Side-chain swaps in a nanobody against cytochrome c

The target is a cytochrome c from a Pelagibacteraceae bacterium, possibly a single domain of the protein.

Target sequence: MAFSHEMIVADMTSNEIIKQRQGNMSKIKAFSTKMYPLTMSGEFDEINKINNDLLHVAKEFKLLFPEGSQGGKASSLIWEDRETFNLYIDNFINSIESIGISIENVDSVNLIENFNIMASNCGNCHKKFKN

Starting nanobody sequence: QVQLQESGGGLVQAGGSLRLSCAASGNFYSIIASGWYRQAPGKEREFVASILSSGSTYYADSVKGRFTISRDNAKNTVYLQMNSLKPEDTAVYYCAVVVLLSDDPFDVYAYWGQGTQVTVSS

Predicted structure:
Amino acid sequence: MAFSHEMIVADMTSNEIIKQRQGNMSKIKAFSTKMYPLTMSGEFDEINKINNDLLHVAKEFKLLFPEGSQGGKASSLIWEDRETFNLYIDNFINSIESIGISIENVDSVNLIENFNIMASNCGNCHKKFKN
Amino acid sequence: QVQLQESGGGLVQAGGSLRLSCAASGNFYSIIASGWYRQAPGKEREFVASILSSGSTYYADSVKGRFTISRDNAKNTVYLQMNSLKPEDTAVYYCAVVVLLSDDPFDVYAYWGQGTQVTVSS
């Protein structure tokens, strides 16, 4: 097994990659659902733990679209317009990082605003790149 | 797509009471959380109180025991009952709600109201 280099995608079959990215998407949905009520609760320690896990899963997800892994619910546009796809995923990742900064600063207003940005980035990527 | 209308602000003597209301209207599937924030002149906007769809409530330490958040789900309205008001409570009070816009759990957004002025005279 060649897992020491964090997600050696070149060693995975197309089916393994598709299963992994579907699993990462399920985790992203679960973490986001848990985060929603906590944005207004003042429970900064709990939402920070979820946000760190979300960040990790989002960064892994970005790597799960190599050439030859076309399939599942992923639109072929991902491989036809890689630059735009990477931009959308980077915007999503950046919004997760901004949520983390809002938590660290104990900034309830920016937390809500950055949550809106994250949700919008997630929706924009789905609209364009999911079948 | 969603509008928030705050009301109930005004001028009141210290020790008095006010009740703020925030009615949500427009196209949305459900309200997940509602809250009140406030901003005094020259200060950053701060959390005051919230109520989650579960019914759980949260309060800033500075208002505990004096303020009560509640809601009327049939009217999509959240309330802030403010008792024993102090001059330090003087601020613009903003309603915020987190809504689910469709049956897609990623279709979530937080909206802010325009604010209502509360002035507490000494």

Numbering runs sequentially along each chain and follows no antibody scheme. Every structure and binding effect described here is a computed prediction, not a measurement.

The site is mostly helical. The binder's CDR1 and CDR2 loops cover target Y36, P37, M40 and S41, and binder S50 hydrogen-bonds to the backbone of M40. In CDR3, F106 lies among target M25, I28, K29, C122 and H126, while the backbone of binder A110 bonds to target N116. Framework residues rest against target V109 and I112. Each candidate is made from the best design so far, called the parent, and compared with it. Swapped positions always belong to the binder.

1. Swapping A to S at position 33, Y to K at 109 and A to L at 110 gives a predicted loss. S33 hardly reaches target M40, and K109 gives up most of the tyrosine's contact with target N116. L110 keeps its backbone bond and adds packing on target I112, E113 and N116. The weakened contacts may outweigh the new ones, but the three effects cannot be separated.

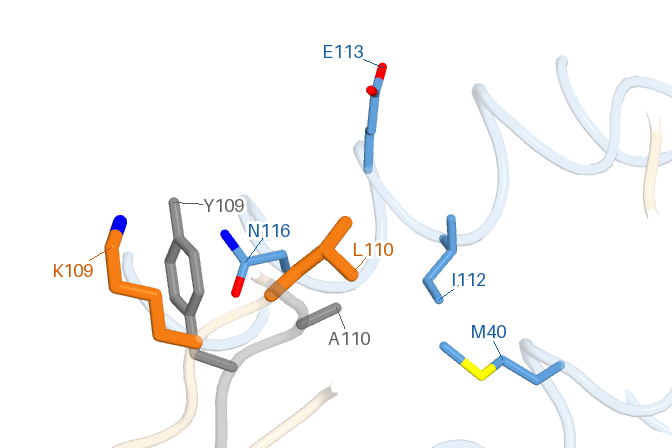
The swaps A to L at 110 and Y to K at 109 appear with old side chains in gray, new ones in orange, and target M40, I112, E113 and N116 in blue. Here and below, any dashes link polar atoms that lie close in one sampled model; only those that persist from model to model count as bonds in the text.

2. With Y to R at position 58, F to P at 106 and Y to P at 109, the candidate comes out far behind in the prediction. The binder cannot be placed reliably, so its new contacts are unknown. Three aromatic rings that touch the target in the parent are gone, and two added prolines may distort CDR3.

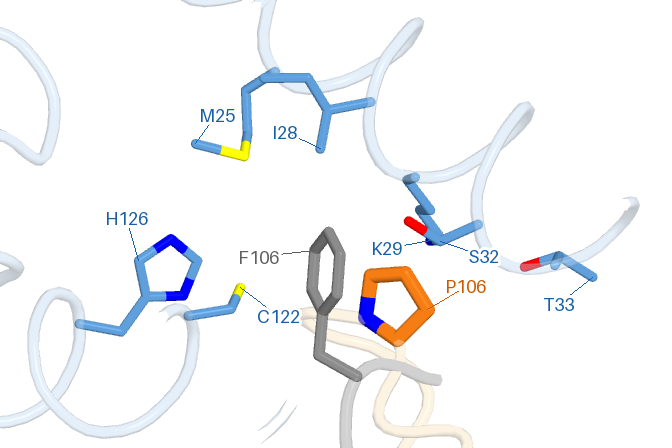
F to P at 106 is shown with target M25, I28, K29, C122 and H126.

3. A single swap, V to M at position 98 in CDR3, is predicted to stabilize the complex. Valine reaches only target M40, whereas methionine also meets target Y36 and F115. Its longer, flexible side chain probably fills hydrophobic space that valine leaves open, although binder I32 loses contact with Y36. This candidate becomes the parent.

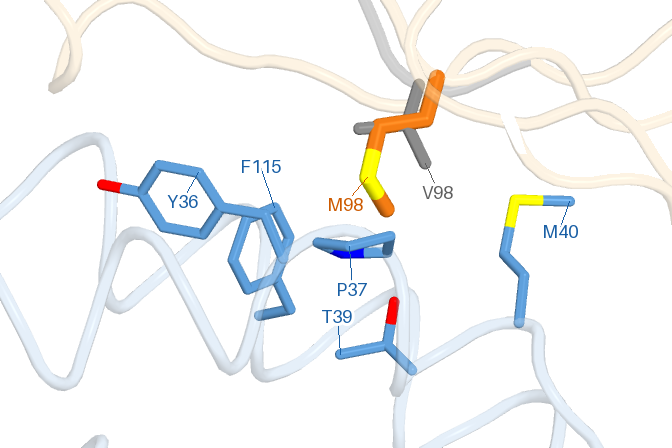
V to M at 98 is shown with target Y36, P37, T39, M40 and F115.

4. Changing Y to F at position 29, L to Y at 52 and M back to V at 98 brings a large predicted loss. No dependable arrangement of the complex emerges. The reversal removes a useful methionine, and tyrosine may be too bulky where L52 meets target P37. Binder Y29 has no consistent target contact to lose.

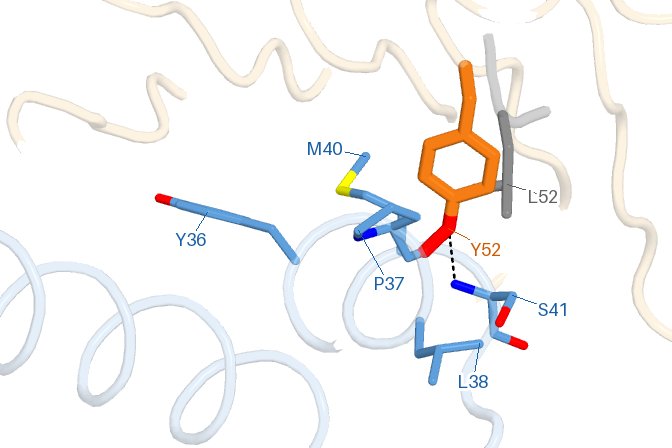
L to Y at 52 is shown with target Y36, P37, L38, M40 and S41.

5. The combination of S to L at position 50, F to T at 106 and Y to F at 109 is predicted to be severely damaging. L50 touches target M40 and S41 but has no hydroxyl to bond with the M40 backbone. The small T106 retains only target K29 from the ring's broad set of neighbors, while F109 still lies against target N116. The first two swaps are therefore the likelier causes.

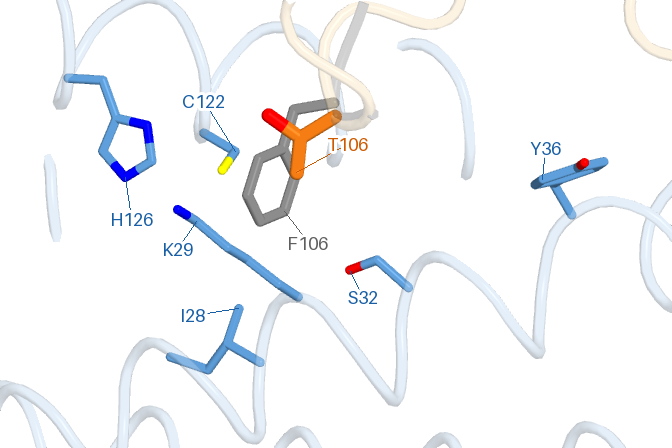
F to T at 106 is shown with target I28, K29, S32, Y36, C122 and H126.

6. Swapping Y to H at position 58, D to R at 103 and P to I at 105 yields a predicted gain. I105 keeps proline's contact with target K29 and recovers a backbone hydrogen bond to target Y36, present at the start but absent in the parent. H58 touches target S41 but no longer E43, and neither residue at 103 contacts the target consistently. Replacing proline may let CDR3 settle better, though that swap is not tested alone. All three pass into the new parent.

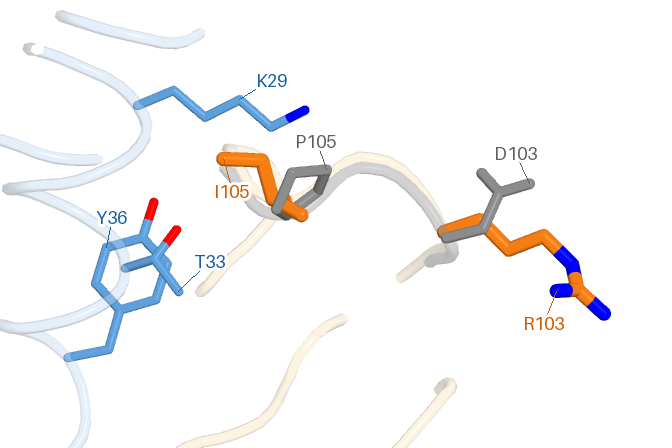
P to I at 105 and D to R at 103 are shown with target K29, T33 and Y36.

7. On its own, Y to F at position 109 is predicted to be tolerated, with essentially no change. Either ring rests on target N116, which suggests that the hydroxyl contributes little. The parent keeps its tyrosine.

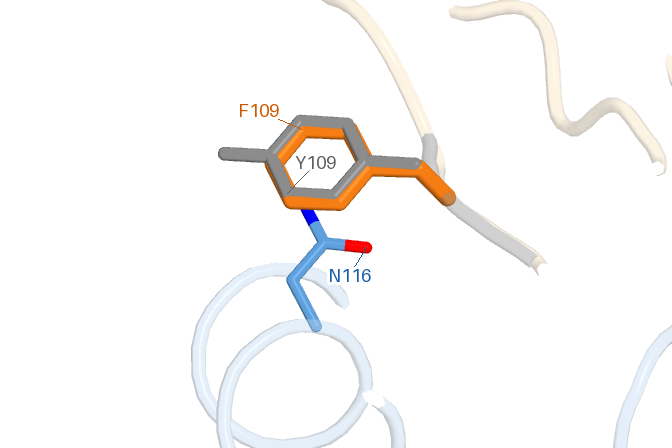
Y to F at 109 is shown with target N116.

8. The swap of A to L at position 33 in CDR1 is predicted to destabilize the complex greatly. Alanine sits against target M40, but with leucine the binder shifts and this position meets target N91. Neighboring binder I32 leaves target Y36 and P37. There appears to be little room beside M40.

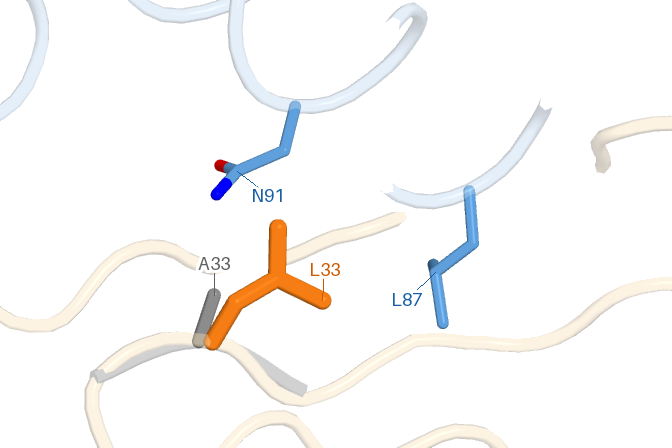
A to L at 33 is shown with target L87 and N91, the old binder overlaid on the new pose.

9. With V to L at position 108 in CDR3, the candidate comes out behind in the prediction. Valine touches both target Y36 and F115, while leucine keeps only Y36. Both side chains are hydrophobic, so shape is the probable difference: valine branches closer to the backbone.

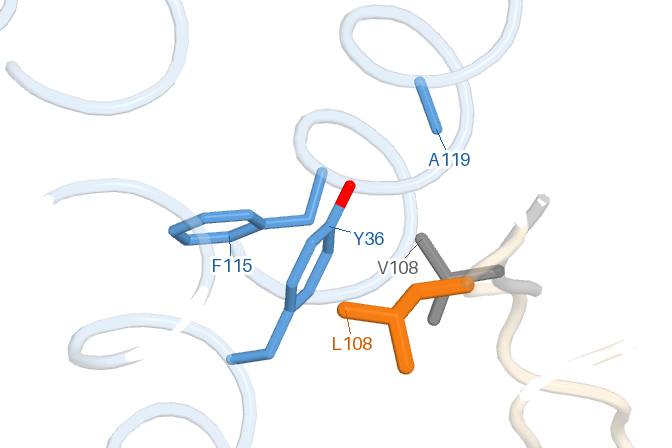
V to L at 108 is shown with target Y36, F115 and A119.

10. Changing H to N at position 58, V to W at 108 and A to L at 110 produces a large predicted loss. Yet N58 adds a hydrogen bond to the backbone of target S41, W108 extends to target S32 and A119, and L110 reaches target I112. Elsewhere, binder I32 leaves target P37, and binder F47 leaves target S41 and G42. The added bulk may prop the surfaces apart, so local gains need not improve the whole interface.

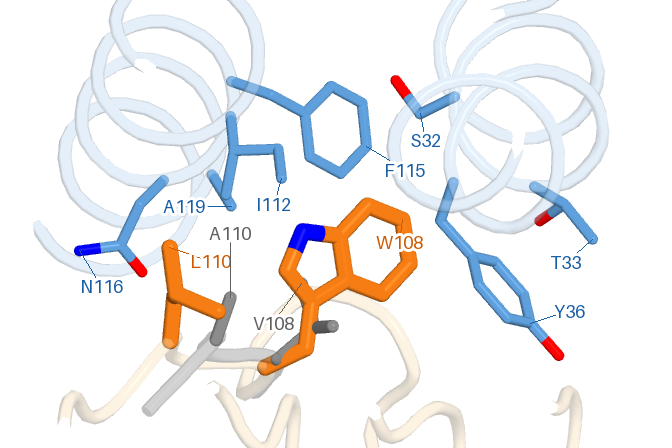
V to W at 108 and A to L at 110 are shown with target S32, Y36, I112, F115, N116 and A119.

11. Together, S to D at position 50, L to P at 52 and Y to E at 109 are predicted to be highly damaging. The modelled placement is too uncertain to read contacts from. Charged aspartate cannot donate a hydrogen bond as serine can, proline may bend CDR2 near target P37, and glutamate offers no ring to target N116. Any of these could contribute.

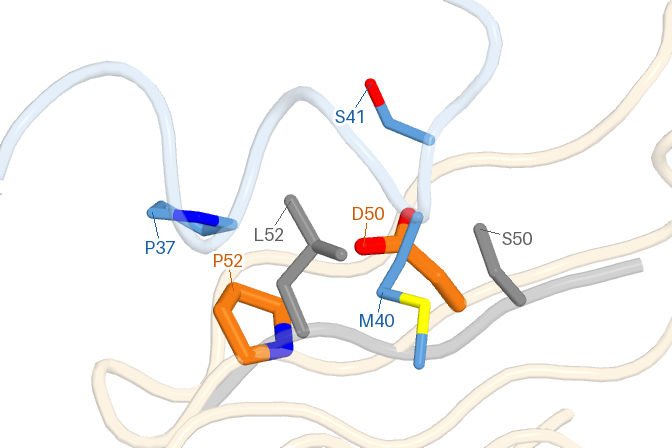
S to D at 50 and L to P at 52 are shown with target P37, M40 and S41.

12. The candidate with S to D at position 54, H back to Y at 58 and A to V at 110 comes out ahead in the prediction. V110 preserves the backbone bond to target N116 and adds hydrophobic contact with target I112 and F115. Y58 regains target E43, while position 54 still makes no lasting contact. Better packing at 110, 58 or both plausibly explains the gain, and all three swaps are carried forward.

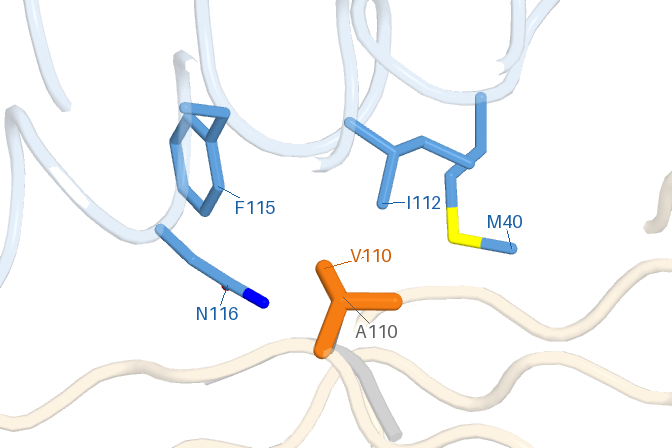
A to V at 110 is shown with target M40, I112, F115 and N116.

13. Swapping G to N at position 35, L to M at 52 and F to W at 106 is predicted to destabilize the complex. The binder docks differently: N35 meets target L87, M52 trades target P37 for N94 and S95, and W106 lies on target G123 and N124. The larger side chains at 35 or 106 may not fit the original site.

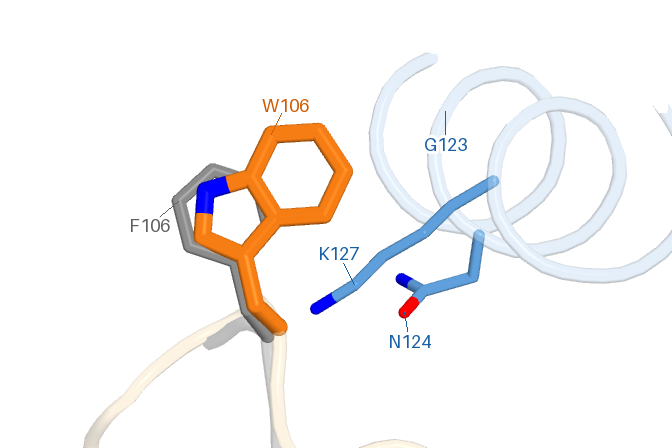
F to W at 106 is shown with target G123, N124 and K127, the old binder overlaid on the new pose.

14. Made alone, S to L at position 50 causes a large predicted loss. Leucine touches target M40 but forfeits the hydrogen bond to its backbone, and binder I32, F47 and Y58 each lose a contact nearby. This isolates one swap from candidate 5 and suggests that the position needs a small hydrogen-bond donor.

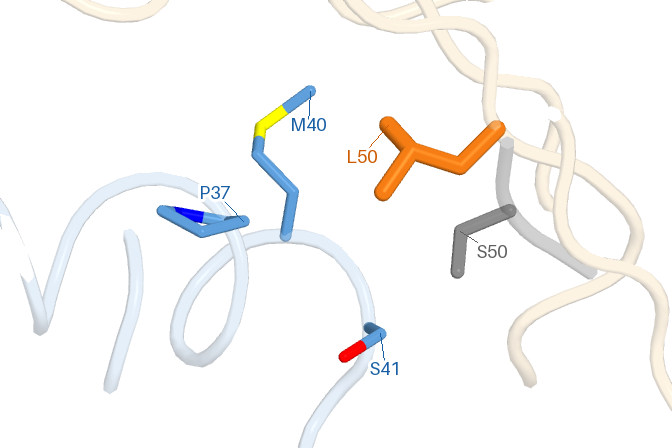
S to L at 50 is shown with target P37, M40 and S41.

15. The swap of F to D at position 106 is predicted to be damaging. Aspartate stays against target C122 and hydrogen-bonds to target H126, but it loses target M25, I28 and K29. The polar bond apparently cannot repay the loss of the ring's broad packing.

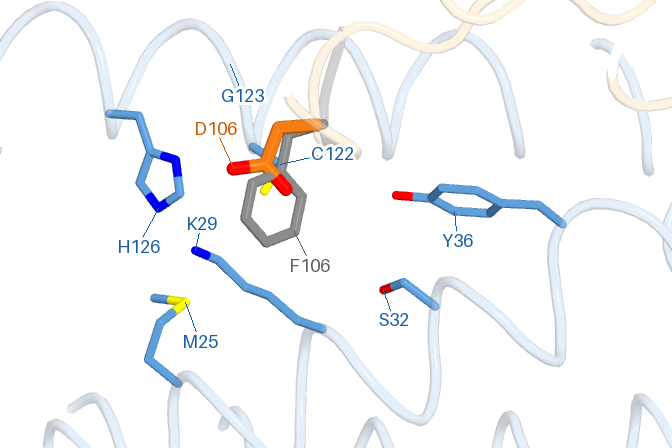
F to D at 106 is shown with target M25, K29, C122 and H126.

16. With I to V at position 32, A to I at 96 and Y to P at 109, the candidate falls far behind in the prediction. I96 gains packing on target M40 and I112, but V32 loses target P37 and P109 only grazes target N116. Binder M98 also leaves target T39 and M40, and binder I105 loses its bond to target Y36. Crowding from I96 or a kink at P109 could be displacing CDR3.

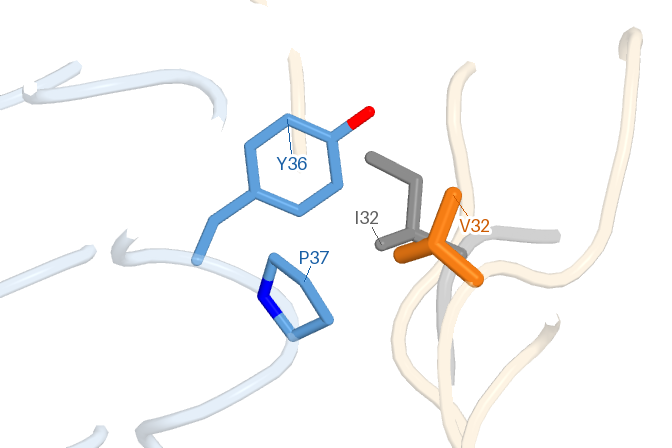
I to V at 32 is shown with target Y36 and P37.

The best design is candidate 12, which comes out far ahead of the start in the prediction and has a confidently modelled interface. It carries S to D at 54, V to M at 98, D to R at 103, P to I at 105 and A to V at 110.

Final sequence: QVQLQESGGGLVQAGGSLRLSCAASGNFYSIIASGWYRQAPGKEREFVASILSDGSTYYADSVKGRFTISRDNAKNTVYLQMNSLKPEDTAVYYCAVMVLLSRDIFDVYVYWGQGTQVTVSS

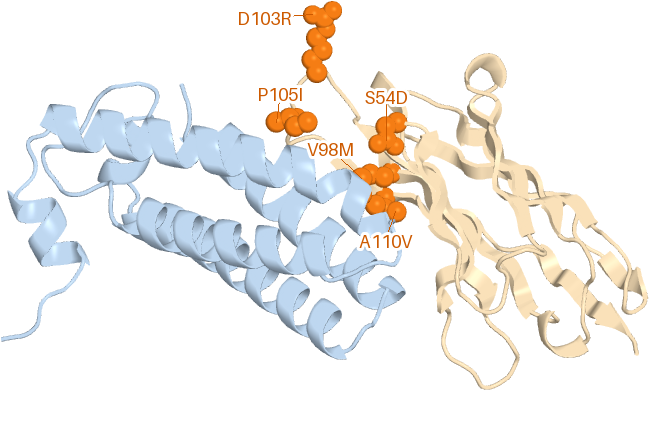
The final complex is shown with the target in pale blue, the binder in pale orange, and side chains that differ from the start as orange spheres.

Against this target, the predictions favor a CDR3 with closely fitted hydrophobic side chains. Methionine at 98, the only gain shown by a lone swap, spans target Y36, M40 and F115. Phenylalanine at 106 fills the patch between target M25 and H126, valine suits 108, and either tyrosine or phenylalanine serves at 109. I105 and V110, whose backbones bond to target Y36 and N116 respectively, are favored as parts of combined swaps, as is Y58 in CDR2.

Beside target M40, the predictions favor small residues: alanine at 33 and a hydrogen-bonding serine at 50. They disfavor leucine at 33, 50 or 108 and loss of the ring at 106. Less certainly, because these appear only alongside other swaps, they also disfavor tryptophan at 106 or 108 and new prolines in the contacting loops.